# Changes to a minibinder against pyroglutamyl-peptidase I

The target was pyroglutamyl-peptidase I, with this sequence: MGSRSPLQRHEPSSDDEFNVLVTGFGSAQPFKDTYPKNPSWEIAASLPEYLPLANPHNPDQRSRPKLPPVRIYVHPAPIRVSYRTVRAIVPKLWAGTATREDSDSDRDVPLDSPVHRTPNREANGPTPATRIDIVVHIGMAGPRHTYQVEMLGHRDGYAMSDVDGKMLGDDSPNPETGRRPCDEDDWAWKGTPNHLVTDVDIKDVHRRWMELLPGSVPLILSTDPGRYLCDFIYFSSLAYLYRREERRRVVFLHVPCDPDEKMLQKGRQVALGLIQALVESHAVKKKLEEVEP

The 80-residue binder began as: MDDEELEEKIKDQDEIDALMNQIRKRVGKKFEPSPQGVAEYLAKVAGIKPPFPYDFNLSELSKKELEELKAFLRKLLAAQ

Computed backbone of the complex, before any changes:
Amino acid sequence: MGSRSPLQRHEPSSDDEFNVLVTGFGSAQPFKDTYPKNPSWEIAASLPEYLPLANPHNPDQRSRPKLPPVRIYVHPAPIRVSYRTVRAIVPKLWAGTATREDSDSDRDVPLDSPVHRTPNREANGPTPATRIDIVVHIGMAGPRHTYQVEMLGHRDGYAMSDVDGKMLGDDSPNPETGRRPCDEDDWAWKGTPNHLVTDVDIKDVHRRWMELLPGSVPLILSTDPGRYLCDFIYFSSLAYLYRREERRRVVFLHVPCDPDEKMLQKGRQVALGLIQALVESHAVKKKLEEVEP
Amino acid sequence: MDDEELEEKIKDQDEIDALMNQIRKRVGKKFEPSPQGVAEYLAKVAGIKPPFPYDFNLSELSKKELEELKAFLRKLLAAQ
């Protein structure tokens, strides 16, 4: 009875799938009694496990590239808006070892409060065996009503304290030794330039993104990520890959701050459209490389 | 936007950030590292209307608008 092998009819494997890892932020104002939801976490937590096969905003599927199955992993907790938390979690995100506890999101505001919903409490992130094809960091823009994909992140210029009242401190001398963290051999960003650009073909992605969403949705290609925790996590991922001499396969999506349910539903569709644009751009580039052996 | 255009935008934005940080250091006040943060500070302390709405992204400013913002920030520094 060993003549039939269940392996003859394969389910898609992780090697055949395109794997996306998504993150969102917790509240930027955790000490206020009435601080708002962070839409970036609400949107990230609402994403399906797989990119939907049908796109209601693209009725002519024949004009679009064929895609592999696209697996969407969501880091299972909102990341605290903290320099220390972000610096510690980013290497773990890329290694597939980050945990819910690494987000430090429940220190001052319980994760189950109405402000911090975590619908994927038991959801698993990627493992060390998971090939991460791209990371999408999602964060909240201030009073803007646009969706922005960021071309670059900054190393320098972090002049604001985080939600714990802490400065980044990389250029602040240690009182006992007089040495700055940024001068040490083990500094997380040793050898990096003052800004890093994504290796994603972001102009091609932006064009595809605009094709996949209604024309009324404002989609911006941005060079101004804001030099705060959104910029910081983006640069942290770019720097992690830069120092490993890997393709900087990461983008940052800024979303509007309005936490209204209709806006969150729109943000979900915008994020799904971005993911499709990213995978389309990758698939087309891969086909061109196969033609040029 | 070609690579040369991108590098010029980065240079302009870095210059604006440096000006904002110099202003912050002189007045000893925390504010946003963006043009919105500078605008909020100026409205609060000096009663001066910022040249742009509070909701702009520097990527959306024209070369002329970026030069206007730099000129304004330098004028503010000189007045300190």

Every structure and outcome here was computed, and none was measured.

Trial 1. In a loop of the starting binder, the initial baseline, phenylalanine 31 was changed to aspartate and glutamate 32 to tyrosine. The variant came out about level in the prediction. The binder's Phe31 had made no lasting contact, whereas Asp31 formed a hydrogen bond with the target's Ser161. Tyr32 only grazed the target's Met160, as Glu32 had, and the binder's Arg24 took over from Pro33 in resting against that methionine. The new hydrogen bond brought no evident net benefit, perhaps because polar groups must give up bonds with water to pair with each other. Neither change was kept.

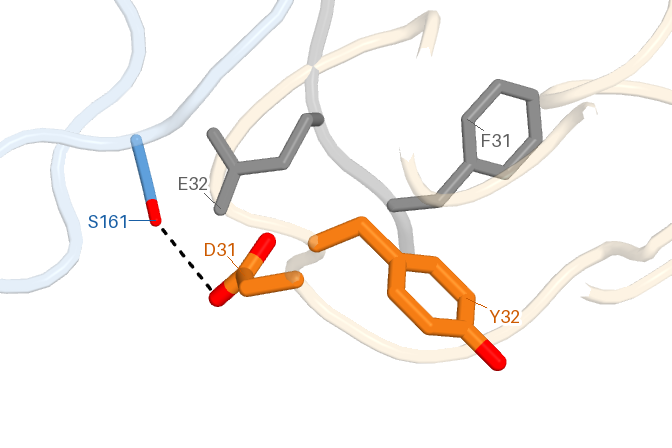
Phenylalanine 31 to aspartate and glutamate 32 to tyrosine, with the old binder laid onto the new pose, old side chains in gray, new ones in orange and the target's Ser161 in blue. The close-ups each come from a single predicted structure, whose polar contacts are dashed; the text counts only contacts that most of the models share.

Trial 2. Changing leucine 6 to isoleucine in the first helix and glutamate 60 to aspartate in a loop put the design far behind the baseline in the prediction. Leu6 had lain against the target's Met151, and Glu60 had brushed its Ile220. The variant could not be placed reliably on the target, so its contacts were unknown. Both changes preserved chemical character but altered shape: isoleucine branches closer to the backbone and suits helices less well, while aspartate has a shorter reach. Either could have been responsible, and both were dropped.

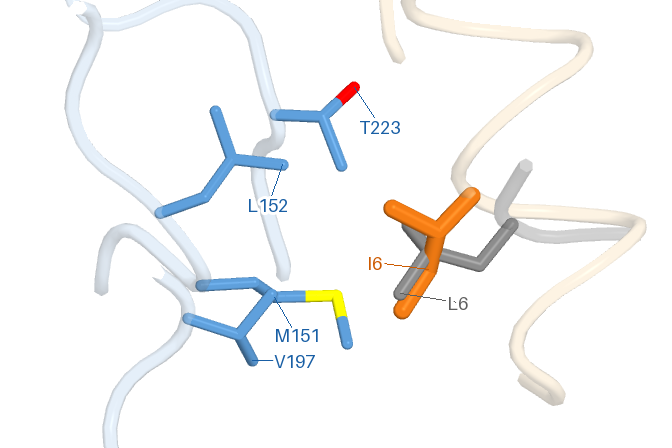
Leucine 6 to isoleucine, shown with the target's Met151, Leu152, Val197 and Thr223.

Trial 3. With lysine 30 changed to aspartate in a loop and alanine 46 to leucine in the second helix, the binder came out ahead in the prediction. Neither position had a consistent contact with the target before or after, although the binder's Gln36 now settled against the target's Pro143. The reversed charge or the larger hydrophobic side chain may have adjusted how the second helix was presented, but the contacts offered no direct explanation. Both changes entered the baseline.

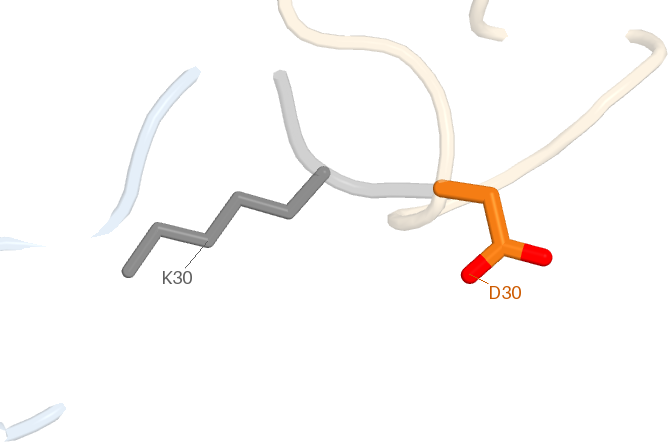
Lysine 30 to aspartate, with the old binder laid onto the new pose and no target residue near enough to draw.

Trial 4. Glutamine 13 to methionine, in the first helix, was paired with serine 59 to threonine, in a loop. The prediction left this variant far behind. Gln13 and Ser59 had both hydrogen-bonded to the target's Thr223, with Ser59 also bonding to its backbone and nestling against the neighboring Ser222. No dependable arrangement of the new complex emerged. Methionine lacks glutamine's hydrogen-bonding amide, and threonine adds a methyl group that might crowd a close polar contact, so either could have disturbed this patch. The baseline stood.

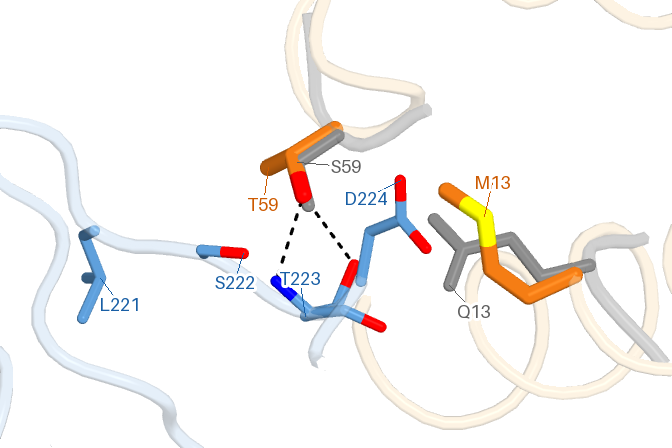
Serine 59 to threonine and glutamine 13 to methionine, beside the target's Leu221, Ser222, Thr223 and Asp224.

Trial 5. This trial changed glutamine 22 to lysine in the first helix and leucine 58 to valine in a loop, and it came out ahead in the prediction. Position 22 made no regular contact in either form. Val58, like Leu58, sat against the target's Asp224 and hydrogen-bonded to it through the binder's backbone, which a smaller side chain can still allow. The differences lay elsewhere: the binder's Gln13 moved its hydrogen bond from the target's Thr223 to Asp224, and the binder's Lys9 came to rest on Thr223. A subtle reseating of the helix may have helped, though neither change could be credited alone. Both were carried forward.

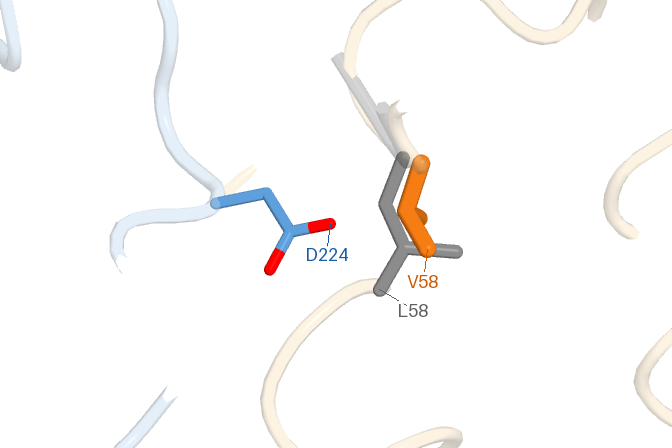
Leucine 58 to valine, next to the target's Asp224.

Trial 6. Two loop changes, methionine 1 to lysine and glutamate 60 to leucine, came out far behind the baseline in the prediction. Met1 had touched the target's Met151 and Lys203, with a backbone hydrogen bond to the latter. Lys1 held no stable contact, possibly because it brought a positive side chain toward Lys203. Leu60 kept Glu60's contact with the target's Ile220 and also reached Arg144. The binder shifted as a whole, and its Asp55 gained a salt bridge to Arg144, but its Arg24, Glu32 and Gln36 lost their respective contacts with the target's Ala159, Met160 and Pro143. The gains apparently did not cover the losses, and the variant was discarded.

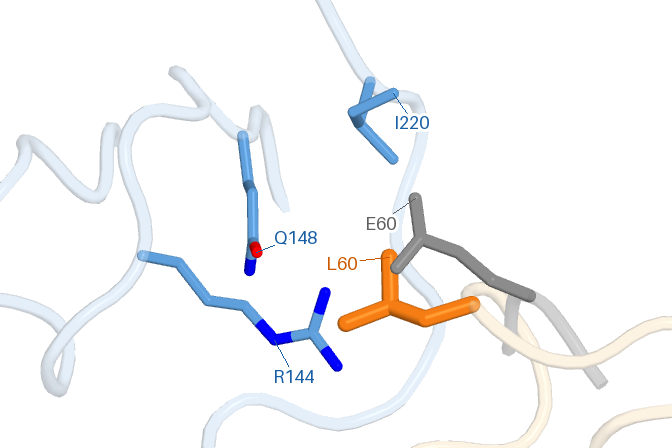
Glutamate 60 to leucine, with the target's Arg144, Gln148 and Ile220.

Trial 7. Arginine 24 to glutamate, in the first helix, was tried alone and fell far behind in the prediction. Arg24 had hydrogen-bonded to the backbone of the target's Ala159, and the variant had no trustworthy position on the target. Arginine can donate a hydrogen bond to a backbone carbonyl, which the shorter, negatively charged glutamate cannot. The loss belonged to this one change, though it could have reflected the missing bond, the reversed charge or both. Arg24 stayed.

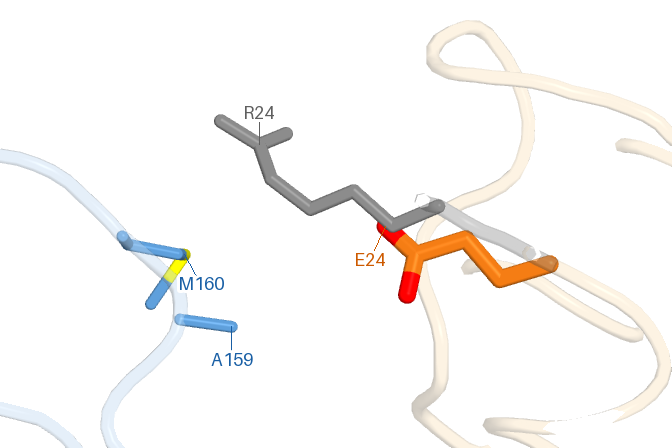
Arginine 24 to glutamate, near the target's Ala159 and Met160.

Trial 8. When aspartate 14 was changed to glutamate in the first helix and glutamate 32 to tyrosine in a loop, the design came out far behind in the prediction. Asp14 had formed a salt bridge with the target's Arg227, but Glu14 only skimmed that arginine and Asn194. Tyr32 kept the contact with the target's Met160 and added one with the target's Phe31. Meanwhile, the binder's Lys9 parted from the target's Thr223, and its Val58 from Asp224. Because Tyr32 had been tolerated in trial 1, suspicion fell on Glu14, whose extra length may have spoiled the salt bridge. That earlier setting differed, however, so the inference was tentative. Neither change was retained.

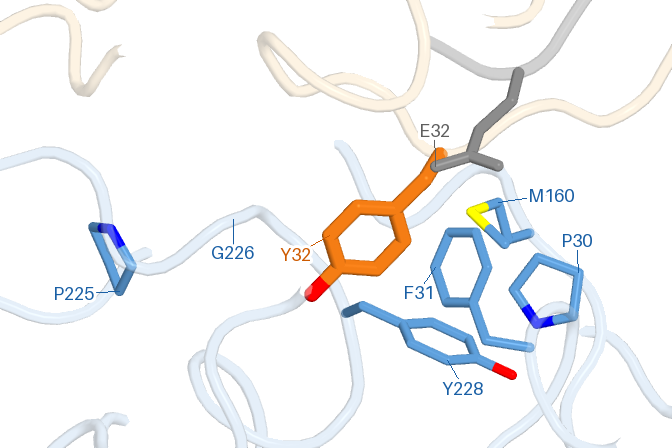
Glutamate 32 to tyrosine, among the target's Pro30, Phe31, Met160, Pro225, Gly226 and Tyr228.

Trial 9. Aspartate 2 to tryptophan and asparagine 57 to histidine, both in loops, together landed far behind the baseline in the prediction. Asp2 had only just reached the target's Lys203, whereas Trp2 lay against its His195 and Val197. His57 preserved Asn57's hydrogen bonds to the target's Gln148 and Ser222, along with its contacts with Arg144 and Asp224. However, the binder's Met1 lost its contact with the target's Met151 and its backbone bond to Lys203, and Val58 lost its backbone bond to Asp224. The larger rings may have made room for themselves by displacing their neighbors. The baseline was unchanged.

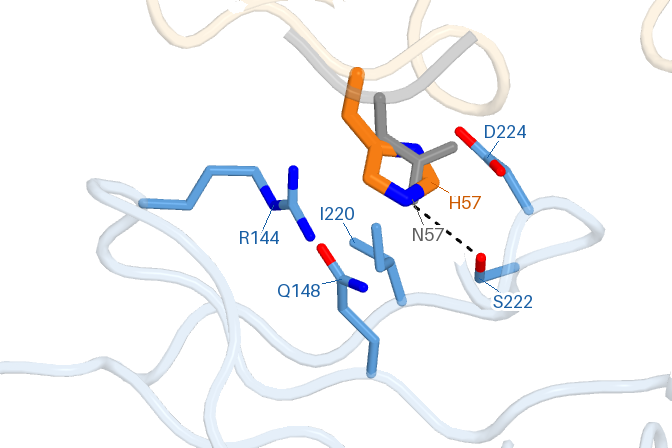
Asparagine 57 to histidine, with the target's Arg144, Gln148, Ile220, Ser222 and Asp224.

Trial 10. In the first helix, glutamine 13 was changed to glutamate and aspartate 17 to glutamate. The pair came out far behind in the prediction. Gln13 had hydrogen-bonded to the target's Asp224, while Asp17 had formed a salt bridge with Arg227 despite lying near Asp224's like charge. The new complex was too uncertain to interpret. Plausibly, Glu13 replaced a hydrogen-bond donor with a charge repelled by Asp224, while the longer Glu17 fitted its salt bridge less well. Both changes were set aside.

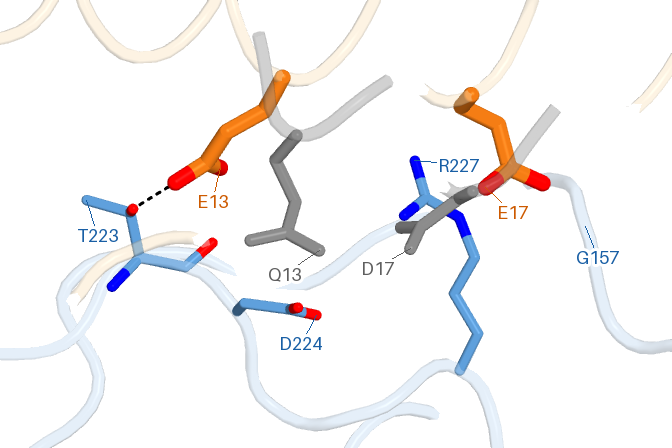
Glutamine 13 to glutamate and aspartate 17 to glutamate, with the target's Gly157, Thr223, Asp224 and Arg227.

Trial 11. A variant combining isoleucine 10 to asparagine in the first helix with proline 33 to isoleucine in a loop finished far behind in the prediction. Ile10 had fitted against the target's Leu152 and His195, and Pro33 against its Met160. No convincing placement was found after the changes. Polar asparagine would be a poor substitute in a hydrophobic contact, and removing proline could have loosened the loop, but their effects could not be separated. The baseline remained.

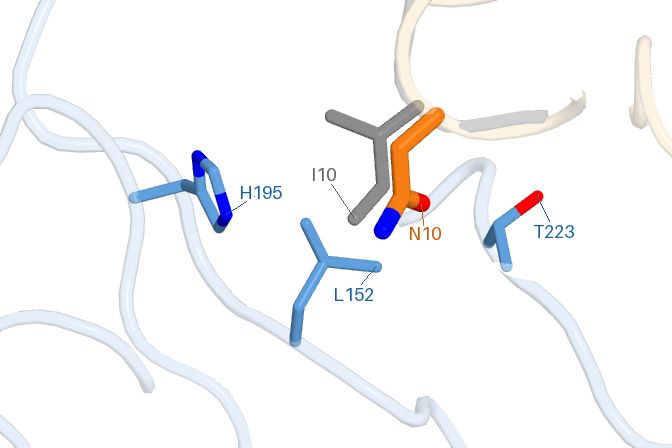
Isoleucine 10 to asparagine, with the variant laid onto the earlier design's pose beside the target's Leu152, His195 and Thr223.

Trial 12. Glutamate 60 to glutamine, a lone loop change, came out ahead in the prediction. Gln60 leaned on the target's Ile220 just as Glu60 had, so the contacts did not explain the gain. One reading is that a neutral amide of similar length is easier to hold beside a hydrophobic residue than a charged group. Aspartate in trial 2 had been shorter and still charged, and leucine in trial 6 had lacked a polar tip, but neither had been tested alone. Gln60 joined the baseline.

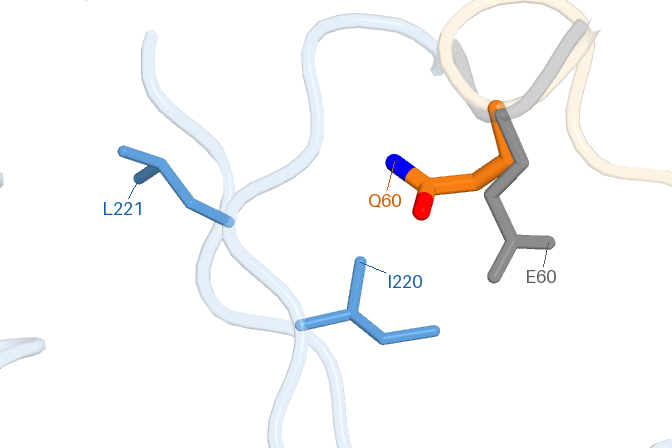
Glutamate 60 to glutamine, beside the target's Ile220 and Leu221.

Trial 13. Changing glutamine 36 to phenylalanine in the second helix left the design roughly even with the baseline in the prediction. Both side chains rested on the target's Pro143. Elsewhere, the binder's Asn57 and Val58 no longer lay against the target's Asp224, and Val58's backbone bond to it disappeared. Aromatic rings often pair well with proline, so a local benefit may have offset those losses. Gln36 was kept.

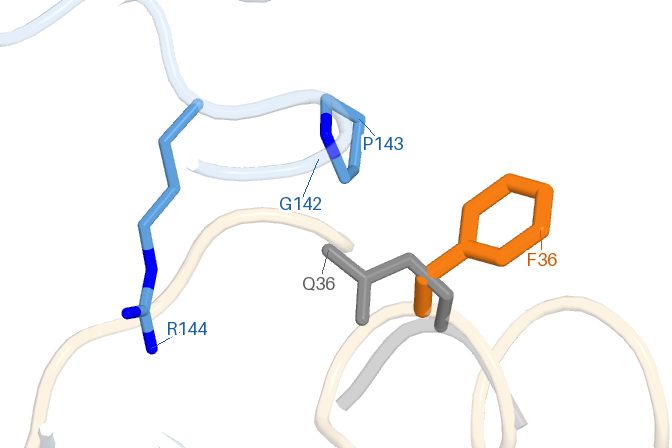
Glutamine 36 to phenylalanine, with the target's Gly142, Pro143 and Arg144.

Trial 14. Methionine 1 to asparagine and phenylalanine 56 to tryptophan, both in loops, put the binder far behind in the prediction. Asn1 lost Met1's contact with the target's Met151, while Trp56 kept Phe56's backbone hydrogen bond to the target's Arg144. Among other gains, the binder's Asp2 formed a salt bridge with the target's Lys203, but its Asn21, Glu32 and Val58 lost contacts with the target's Gly157, Met160 and Asp224, respectively. As in trial 6, a polar replacement for methionine may have freed the binder's end, although the bulkier tryptophan could also have contributed. Neither change was adopted.

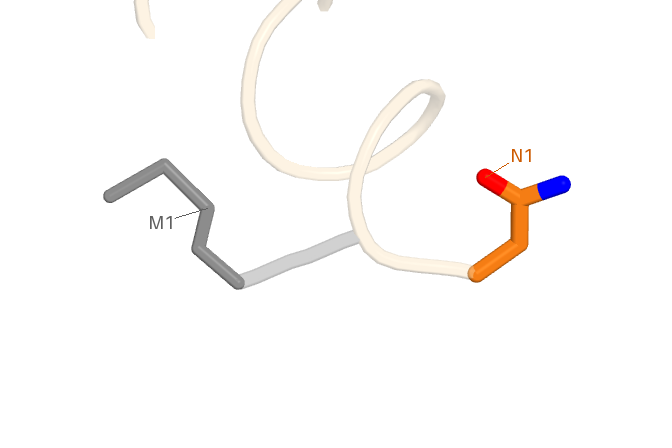
Methionine 1 to asparagine, with the old binder laid onto the new pose and no target residue close enough to show.

The best design overall came from trial 12 and was far ahead of the start in the prediction. It carried glutamine 22 to lysine, lysine 30 to aspartate, alanine 46 to leucine, leucine 58 to valine and glutamate 60 to glutamine.

Its sequence was: MDDEELEEKIKDQDEIDALMNKIRKRVGKDFEPSPQGVAEYLAKVLGIKPPFPYDFNVSQLSKKELEELKAFLRKLLAAQ

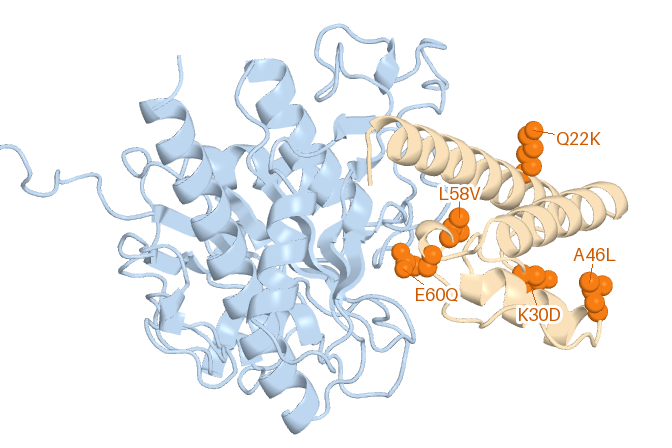
The whole final complex, with the target in pale blue, the binder in pale orange and side chains that differ from the start as orange spheres.

For this target, the predictions favored hydrophobic side chains near the binder's beginning: Met1 and Leu6 against the target's Met151, and Ile10 against Leu152 and His195. Farther along the first helix, they favored a neutral amide at position 13 for the target's Asp224, short acidic side chains at 14 and 17 for Arg227, and arginine at 24 for the backbone of Ala159. The binder's Glu32 and Pro33 covered the target's Met160, and position 36 met Pro143 with either glutamine or phenylalanine.

In the binder's later loop, the favored arrangement had Asn57 bonding to the target's Gln148 and Ser222, the backbones of Phe56 and Val58 bonding to Arg144 and Asp224, a small Ser59 beside Thr223, and an uncharged Gln60 on Ile220. The clearest thing to avoid was glutamate at position 24. With less certainty, since the changes came in pairs, the predictions also disfavored polar residues at 1 and 10, loss of the amide at 13, longer acids at 14 and 17, and added bulk at 2, 56, 57 and 59.